Tuning a minibinder against a PaaI family thioesterase

The target is a PaaI family thioesterase from Pseudomonadota.

Target sequence: MVKMTIEEMAGYLDEVFPQVDGMFGIDRIDDELVVMRLLNHDRHLRPGGTVSGPAMFSLADVVAYVAVLAHVGREALAVTTHCSIDFMRKPEAGVDLLAEGRVLKMGRALAVIDVLLFSEGNRQPVAHASLTYSIPPKRTERAAG

Starting binder: MFEIYFASLEEQKEFYKKLDKVWEKLFGDDEDDYSPEDSKKFNKEANKLIELAKKGKLEEFKN

Structure prediction before any mutation:
């Protein structure tokens, strides 16, 4: 079951990641899917108005992180340990980039997240990513004893 | 990833600056469909960057 609403997650990201203010939007958080977007602002675009691979990587990483936090709660210290991204198509200029993150595995120490990226309005994926997160246990803190 | 293990904004900027250089080498002026082989090369370098960032050693990355 997800533990955070969109509003709670957005507030948390503003608190811990002020450096990304204005970059991302959160469209959906539920048990099956997290949907986020990279907002189409001039500062995020390459010359010519297209979204770069690092920007696609960044969006995939943040949507996967949000998917982990939505399941384990805001106090989790999830750390990316591996990313595999397959760039398929050049993203369309002038529209937001969307990412759909699904938890494939939520283990005690590891989470695996699958992400598909799209230009808004086009359902042919521009990229597919698999991200693995380490979730460091706080020894006995969850057990309180 | 974003927050926790870029302990500062400076480290995050340095990570993405280096990642952007990797992207430009592999995909710079490519206007066609992207190559799976270039994605594999990107991932190899991105994962090296991730490991260096976790150790606070981004300067050691050779692009």
């Amino acid at each position: 079951m997800v533990k955070m609403t969109i509003e709670e997650m957005a507030g948390y990201l503003d608190e811990v990641f002020p450096q990304v203010d204005g970059m991302f939007g959160i469209d959906r958080i539920d048990d099956e899917l997290v949907v986020m977007r990279l907002l189409n602002h001039d500062r995020h675009l390459r010359p010519g108005g297209t979204v770069s691979g690092p920007a696609m990587f960044s969006l995939a990483d943040v949507v996967a992180y949000v998917a982990v936090l939505a399941h384990v709660g805001r106090e989790a210290l999830a750390v990316t340990t591996h990313c595999s991204i397959d760039f398929m198509r050049k993203p369309e200029a002038g529209v937001d980039l969307l990412a759909e993150g699904r938890v494939l595995k939520m283990g005690r120490a590891l989470a695996v997240i699958d992400v598909l990226l799209f230009s808004e309005g086009n359902r042919q994926p521009v990229a597919h990513a698999s991200l693995t997160y380490s979730i460091p246990p706080k020894r006995t803190e969850r057990a309180a004893g | 990833m974003f927050e926790i293990y870029f302990a500062s904004l400076e480290e995050q900027k340095e990570f993405y600056k280096k990642l952007d250089k990797v992207w430009e080498k592999l995909f710079g002026d490519d206007e066609d469909d992207y190559s799976p082989e270039d994605s594999k090369k990107f991932n190899k370098e991105a994962n090296k960057l991730i490991e260096l960032a976790k150790k606070g050693k981004l300067e050691e990355f050779k692009n």

All structures and outcomes here come from computation, and none has been measured in an experiment.

The first step pairs Met1His with Phe42Ser. In the starting binder, our current lead, Met1 lies against the target's Asp61, Thr80 and Tyr133, and Phe42, in the second helix, rests on the target's Ile85 and Phe87. The calculation strongly disfavors the pair, and no reliable complex emerges. Both substitutions trade a hydrophobic side chain for a polar one, so either could be responsible.

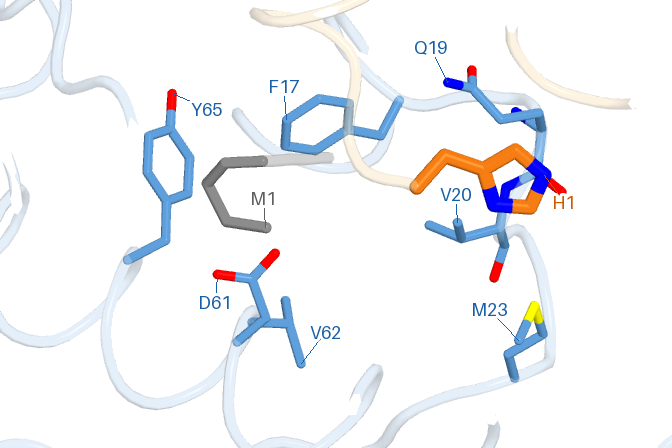
Met1His near the target's Phe17, Val20, Asp61 and Val62, with the old side chain gray, the new one orange and target residues blue. Dashes in these pictures mark polar contacts in a single prediction; the text goes by what most predictions agree on, which may be fewer bonds.

Next is Asn43Arg. This second-helix asparagine touches the target's Ser84 and Ile85 and hydrogen bonds to the Ile85 backbone. Arginine is heavily disfavored, leaving the binder without a dependable placement. A long, positively charged side chain probably fits poorly so close to the target's strand.

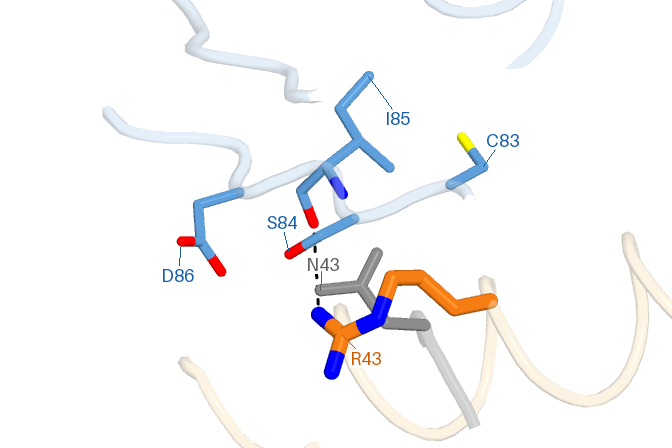
Asn43Arg beside target residues Cys83 through Asp86.

Glu3Val and Trp23Leu arrive together. Glu3, in the binder's N-terminal loop, leans on the target's Phe17, while Trp23, in the first helix, covers the target's Gly53, Pro54 and Phe87. The result is strongly disfavored, with no trustworthy pose. Leucine may be too small to replace the broad indole ring, though the valine could also contribute.

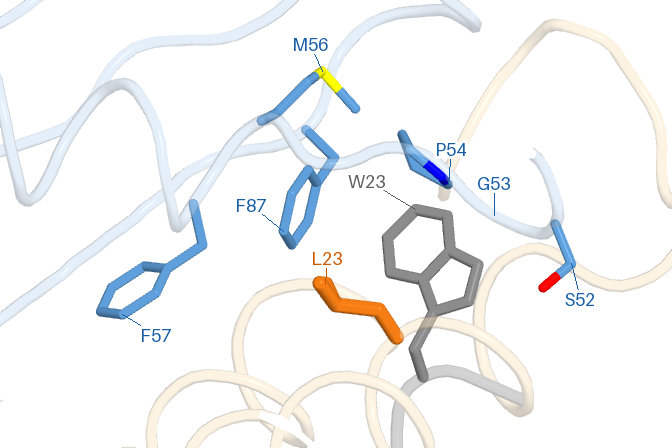
Trp23Leu with the target's Gly53, Pro54 and Phe87.

Phe15His alters a first-helix ring that sits against the target's Phe57. The calculation disfavors it by a wide margin and cannot place the binder with confidence. Histidine is smaller and more polar, likely a poor match for these hydrophobic surroundings.

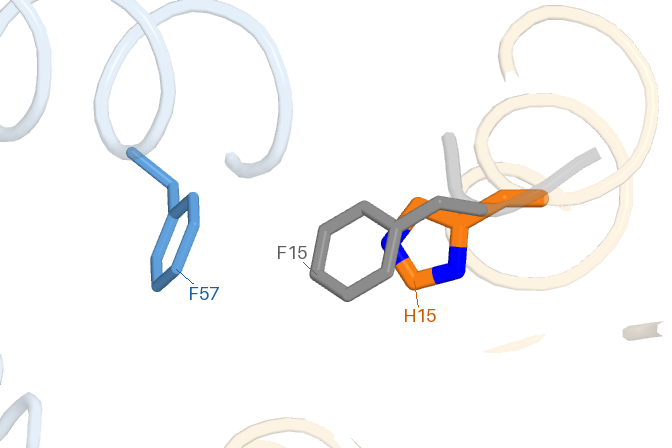
Phe15His next to the target's Phe57.

Gln12Met replaces a first-helix residue that hydrogen bonds to the target's Gln19. The calculation is indifferent, and the current lead stays. Methionine finds no lasting partner, while the binder's Phe42 and Ala46 gain contact with the target's Phe57. The lost hydrogen bond appears dispensable.

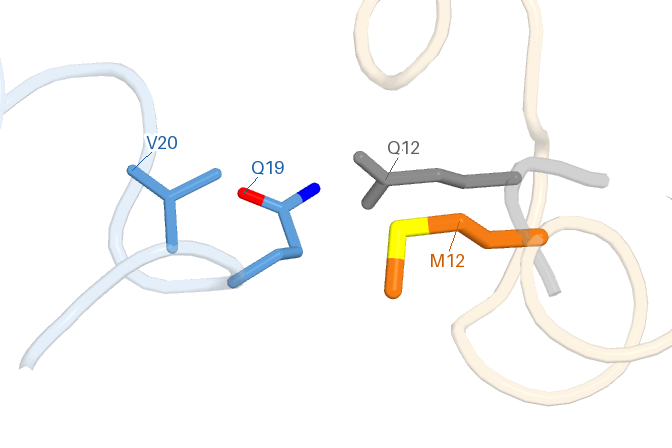
Gln12Met near the target's Gln19 and Val20.

The next step combines Gln12Leu and Asn43Leu, at the residues that hydrogen bond to the target's Gln19 and Ile85 backbone. It is neither favored nor disfavored. The pose shifts, with Leu12 lying against Gln19 and Leu43 reaching the target's Phe57. New hydrophobic contact may offset the missing hydrogen bonds.

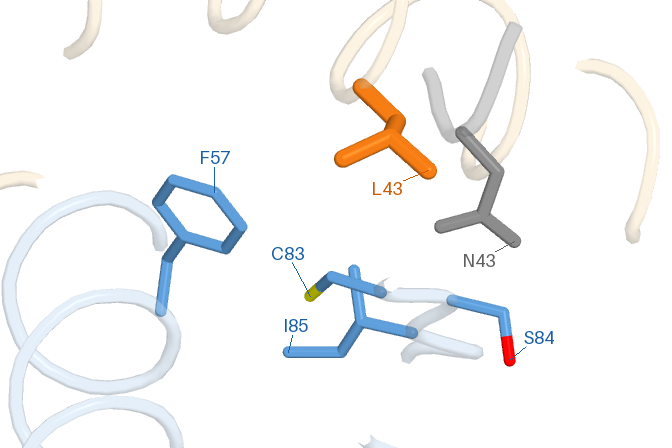
Asn43Leu among the target's Phe57, Cys83, Ser84 and Ile85.

Trp23Ala comes with Glu31Tyr. Trp23 spans the target's Gly53, Pro54 and Phe87, and Glu31, in the loop between the helices, forms a salt bridge with the target's Lys90. Together they are sharply disfavored, and the model settles on no credible complex. Both variants lacking Trp23 have fared badly, which suggests the ring matters, but each carries a second substitution.

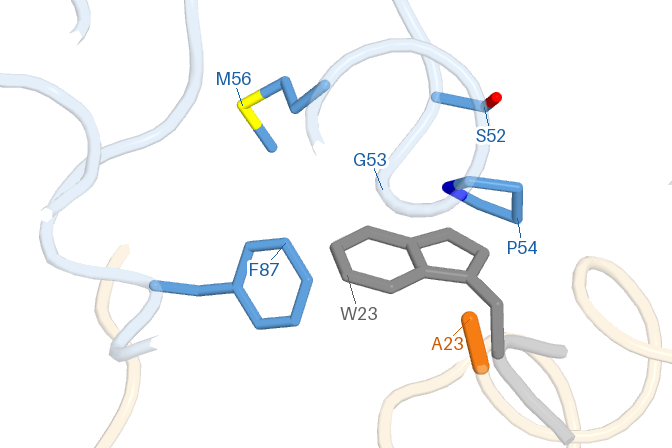
Trp23Ala facing the target's Ser52, Gly53, Pro54, Met56 and Phe87.

Asn43Asp puts a negative charge on the residue that meets the target's Ser84 and Ile85. The outcome is essentially level with the current lead. Aspartate keeps the hydrogen bond to the Ile85 backbone and adds one to Ser84. Since leucine is also tolerated, modest size or the absence of positive charge may matter more here than any particular bond.

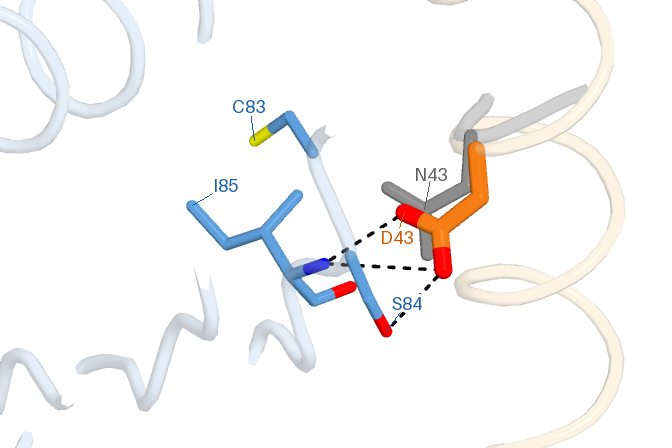
Asn43Asp alongside the target's Cys83, Ser84 and Ile85.

Now Glu3Leu is paired with Ser39Pro. Glu3 touches the target's Phe17, and Ser39, in the second helix, hydrogen bonds to the backbone of the target's Phe87. The calculation comes down hard against this variant and yields no convincing pose. Proline lacks the hydroxyl and can distort a helix, although the loss of Glu3 cannot be ruled out as the cause.

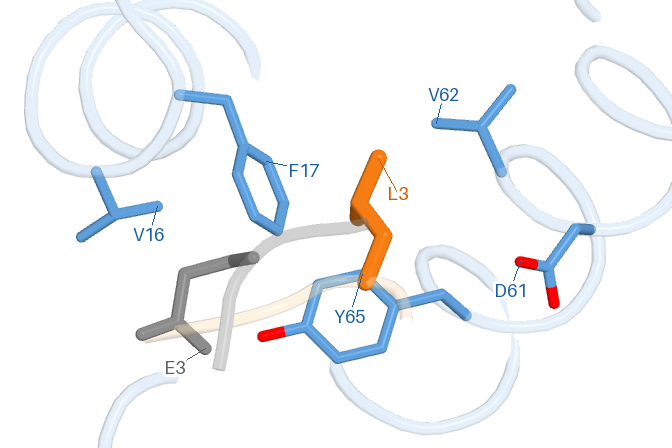
Glu3Leu near the target's Phe17, Asp61, Val62 and Tyr65.

Ser39Gly, on its own, removes the side chain that bonds to the target's Phe87 backbone. It is plainly disfavored. Glycine makes no consistent contact, so the missing hydrogen bond is a likely cost, perhaps along with a floppier helix.

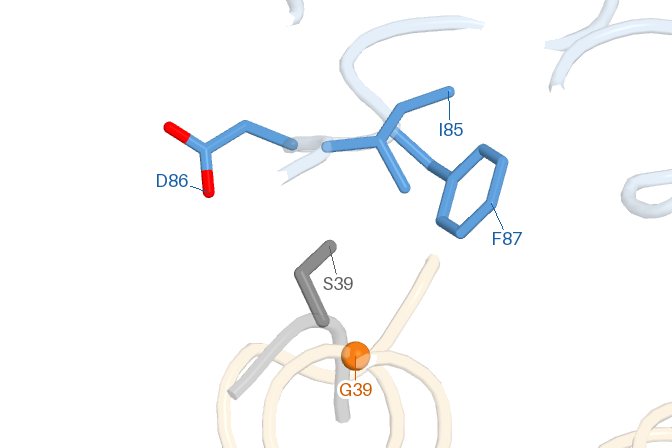
Ser39Gly opposite the target's Ile85, Asp86 and Phe87.

Phe2Trp and Gln12Asn follow. Phe2, in the N-terminal loop, nestles among the target's Phe17, Val20, Phe24, Ser58, Asp61 and Val62, while Gln12 bonds to the target's Gln19. The calculation sees little difference. Trp2 keeps only the Asp61 contact, and Asn12 has no regular partner. The contacts do not explain why so much can be lost at no apparent cost.

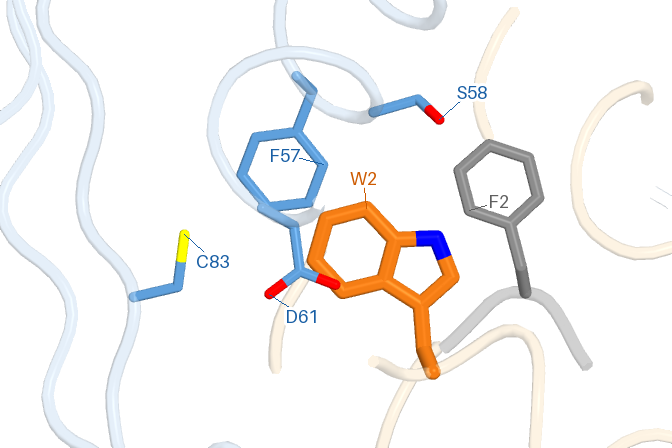
Phe2Trp with the target's Phe57, Ser58, Asp61 and Cys83.

Tyr5Glu changes a loop residue that rests on the target's Val79. This step is a draw. Glutamate holds no stable contact, while the binder's Asp20 and Glu24 pick up the target's Pro54 and Arg46. The tyrosine seems to contribute little in this design.

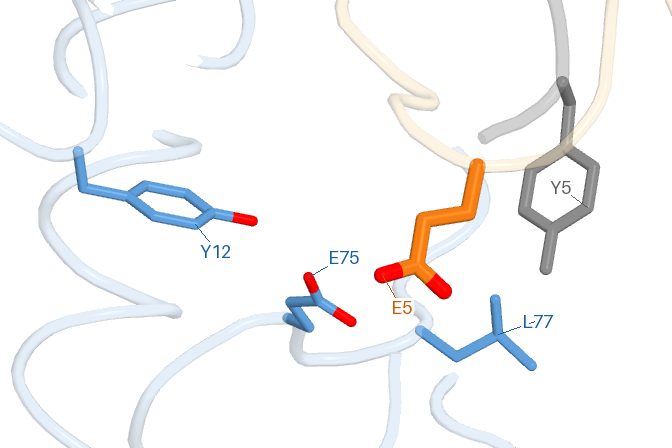
Tyr5Glu with the target's Tyr12, Glu75 and Leu77.

Lys54Glu reverses a charge in the second helix, where the lysine only grazes the target's Val79, Thr80 and Thr81. The calculation favors neither version. Glutamate stays just as peripheral, and those uncharged neighbors probably give little reason to prefer either sign.

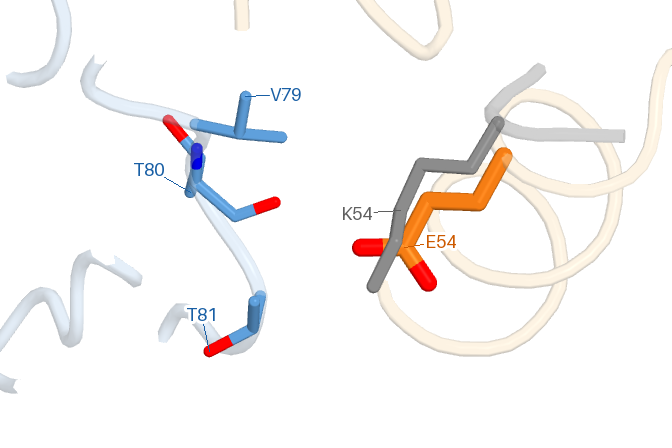
Lys54Glu near the target's Val79, Thr80 and Thr81.

Phe27Val shrinks a first-helix residue that lies on the target's Phe87. The variant comes out about even with the current lead. Valine no longer reaches the target, and the binder's Glu24 loses its salt bridge to the target's Arg46. However, the backbones of binder residues Glu31 and Asp32 now hydrogen bond to the target's Lys90, which may compensate.

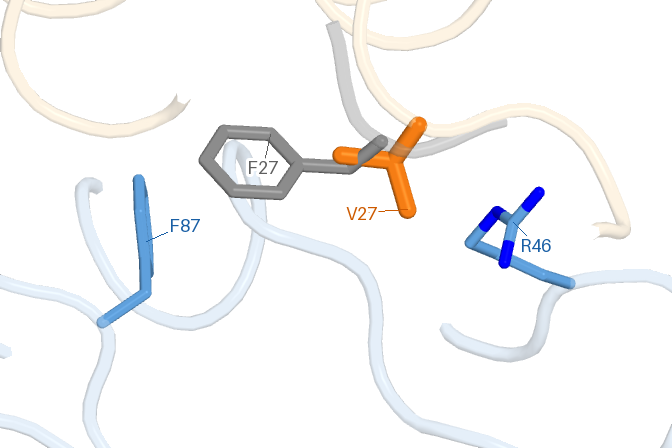
Phe27Val with the target's Arg46 and Phe87.

Ile4Ala trims an N-terminal loop residue that just brushes the target's Ala78. The calculation favors it, and it becomes the current lead. Ala4 settles against the target's Phe17, and the binder's Met1 gains the target's Val20 and Val62, plus a hydrogen bond from its backbone to Thr80. The smaller side chain likely lets the loop reseat itself, even though the binder's Phe2 loses some packing and its Phe15 slips off the target's Phe57.

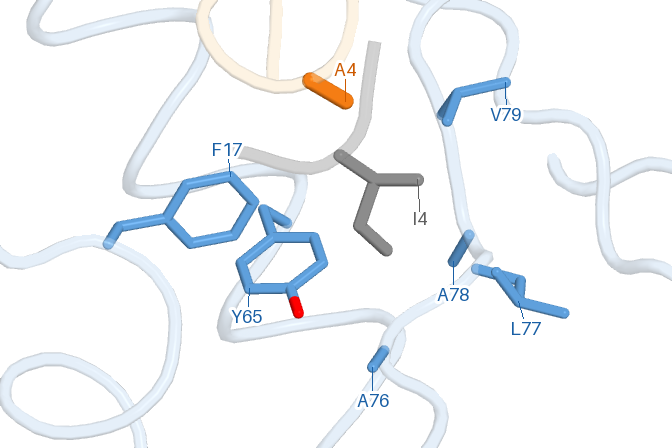
Ile4Ala among the target's Phe17, Tyr65, Ala78 and Val79.

On that new background, Asp20Met replaces a first-helix residue touching the target's Pro54. Nothing much changes in the calculation's verdict. Methionine reaches both Pro54 and the target's Ser52, but the binder's Met1 and Ala4 lose their contacts with the target's Val20 and Phe17. The gains and losses may simply cancel.

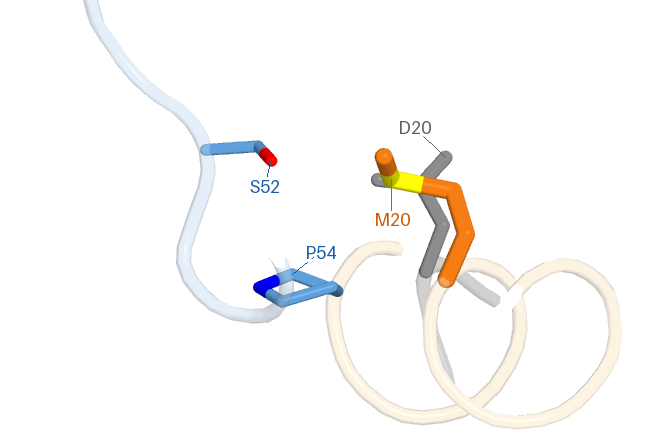
Asp20Met beside the target's Ser52 and Pro54.

Ser39Leu returns to the serine that bonds to the target's Phe87 backbone. It is strongly disfavored, and no reliable pose remains. Leucine cannot make that bond and probably crowds the strand as well. Taken with the glycine and proline variants, this points to a need for a small side chain that can hydrogen bond.

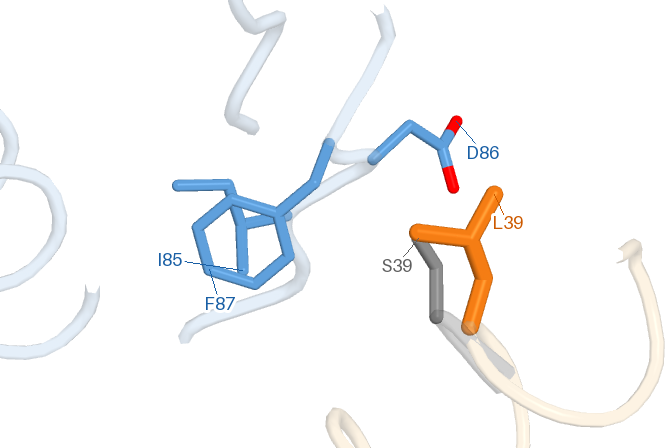
Ser39Leu opposite the target's Ile85, Asp86 and Phe87.

Then comes Phe2Ile. In the current lead, Phe2 contacts the target's Phe57, Asp61 and Thr80, and its backbone hydrogen bonds to Asp61. The calculation strongly favors isoleucine, which is carried forward with Ala4. The Ile2 backbone bonds to both Asp61 and Thr80, and the binder's Met1 trades its Thr80 bond for a backbone pairing with the target's Ala78. The binder's Ala4 also gains the target's Val79, and its Phe15 regains Phe57. A compact, beta-branched residue plausibly helps the loop lie extended along the target's strand, something the bulkier phenylalanine and tryptophan may do less well.

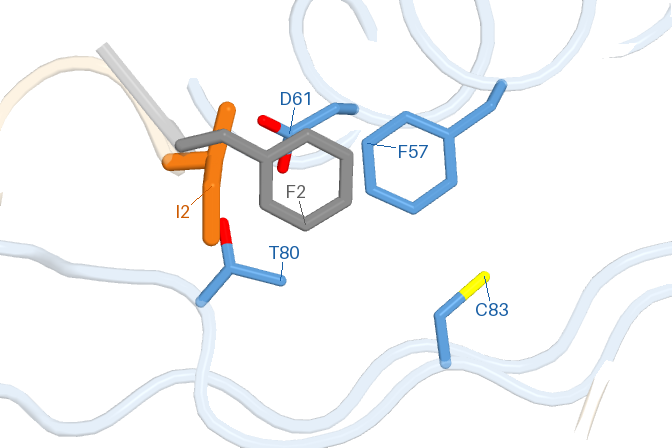
Phe2Ile with the target's Phe57, Asp61, Thr80 and Cys83.

Glu14Leu and Ala46Leu alter the first and second helix respectively, at positions with no persistent target contact. The pair is favored by the calculation and joins the current lead. Leu14 still stays clear of the target, while Leu46 reaches the target's Phe57 and Cys83, and the binder's Tyr16 gains the target's Pro54. Filling hydrophobic space beside Phe57 is an appealing explanation, but neither substitution is tested alone.

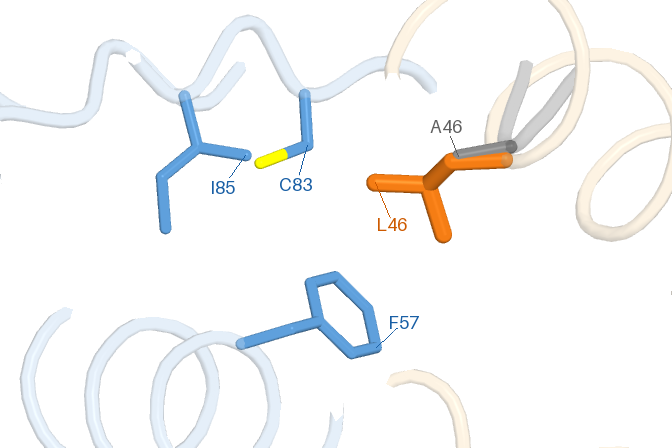
Ala46Leu near the target's Phe57, Cys83 and Ile85.

The best design overall carries Phe2Ile, Ile4Ala, Glu14Leu and Ala46Leu. The calculation favors it far above the starting binder and predicts its interface with confidence.

Final binder: MIEAYFASLEEQKLFYKKLDKVWEKLFGDDEDDYSPEDSKKFNKELNKLIELAKKGKLEEFKN

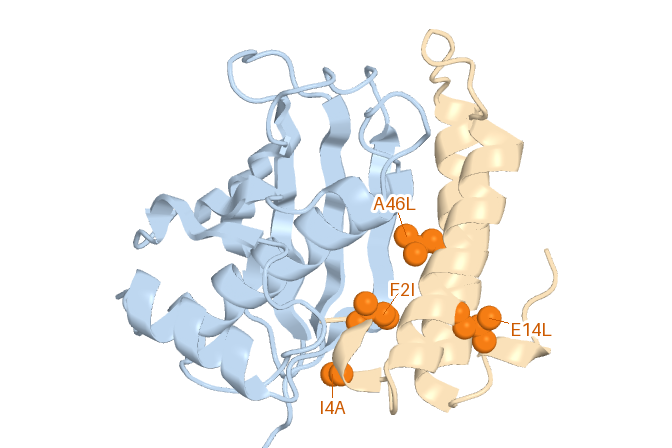
The final complex, with the target pale blue, the binder pale orange and the substituted side chains as orange spheres.

For this target, the predictions favor a binder whose N-terminal loop has a compact, branched residue at position 2 and a small one at position 4. That arrangement goes with backbone hydrogen bonds to the target's Asp61, Ala78 and Thr80, and puts the binder's Met1 against the target's Phe17, Val20, Val62 and Tyr65.

They also favor hydrophobic cover over the target's Pro54, Phe57, Ile85 and Phe87, supplied by the binder's Phe15, Tyr16, Trp23, Phe42 and Leu46. Of these, only Phe15 is tested in isolation, so the case for the others is less direct. Along the target's strand from Cys83 to Phe87, the preference is for serine at binder position 39 and a modestly sized residue at 43, where asparagine, aspartate and leucine are all tolerated.

Binder positions 5, 12, 20, 27 and 54 accept the substitutions tried with little predicted effect. The things to avoid are histidine at 15, arginine at 43 and replacing Ser39, and, less certainly, shrinking Trp23 or making Met1, Glu3 or Phe42 very different in polarity.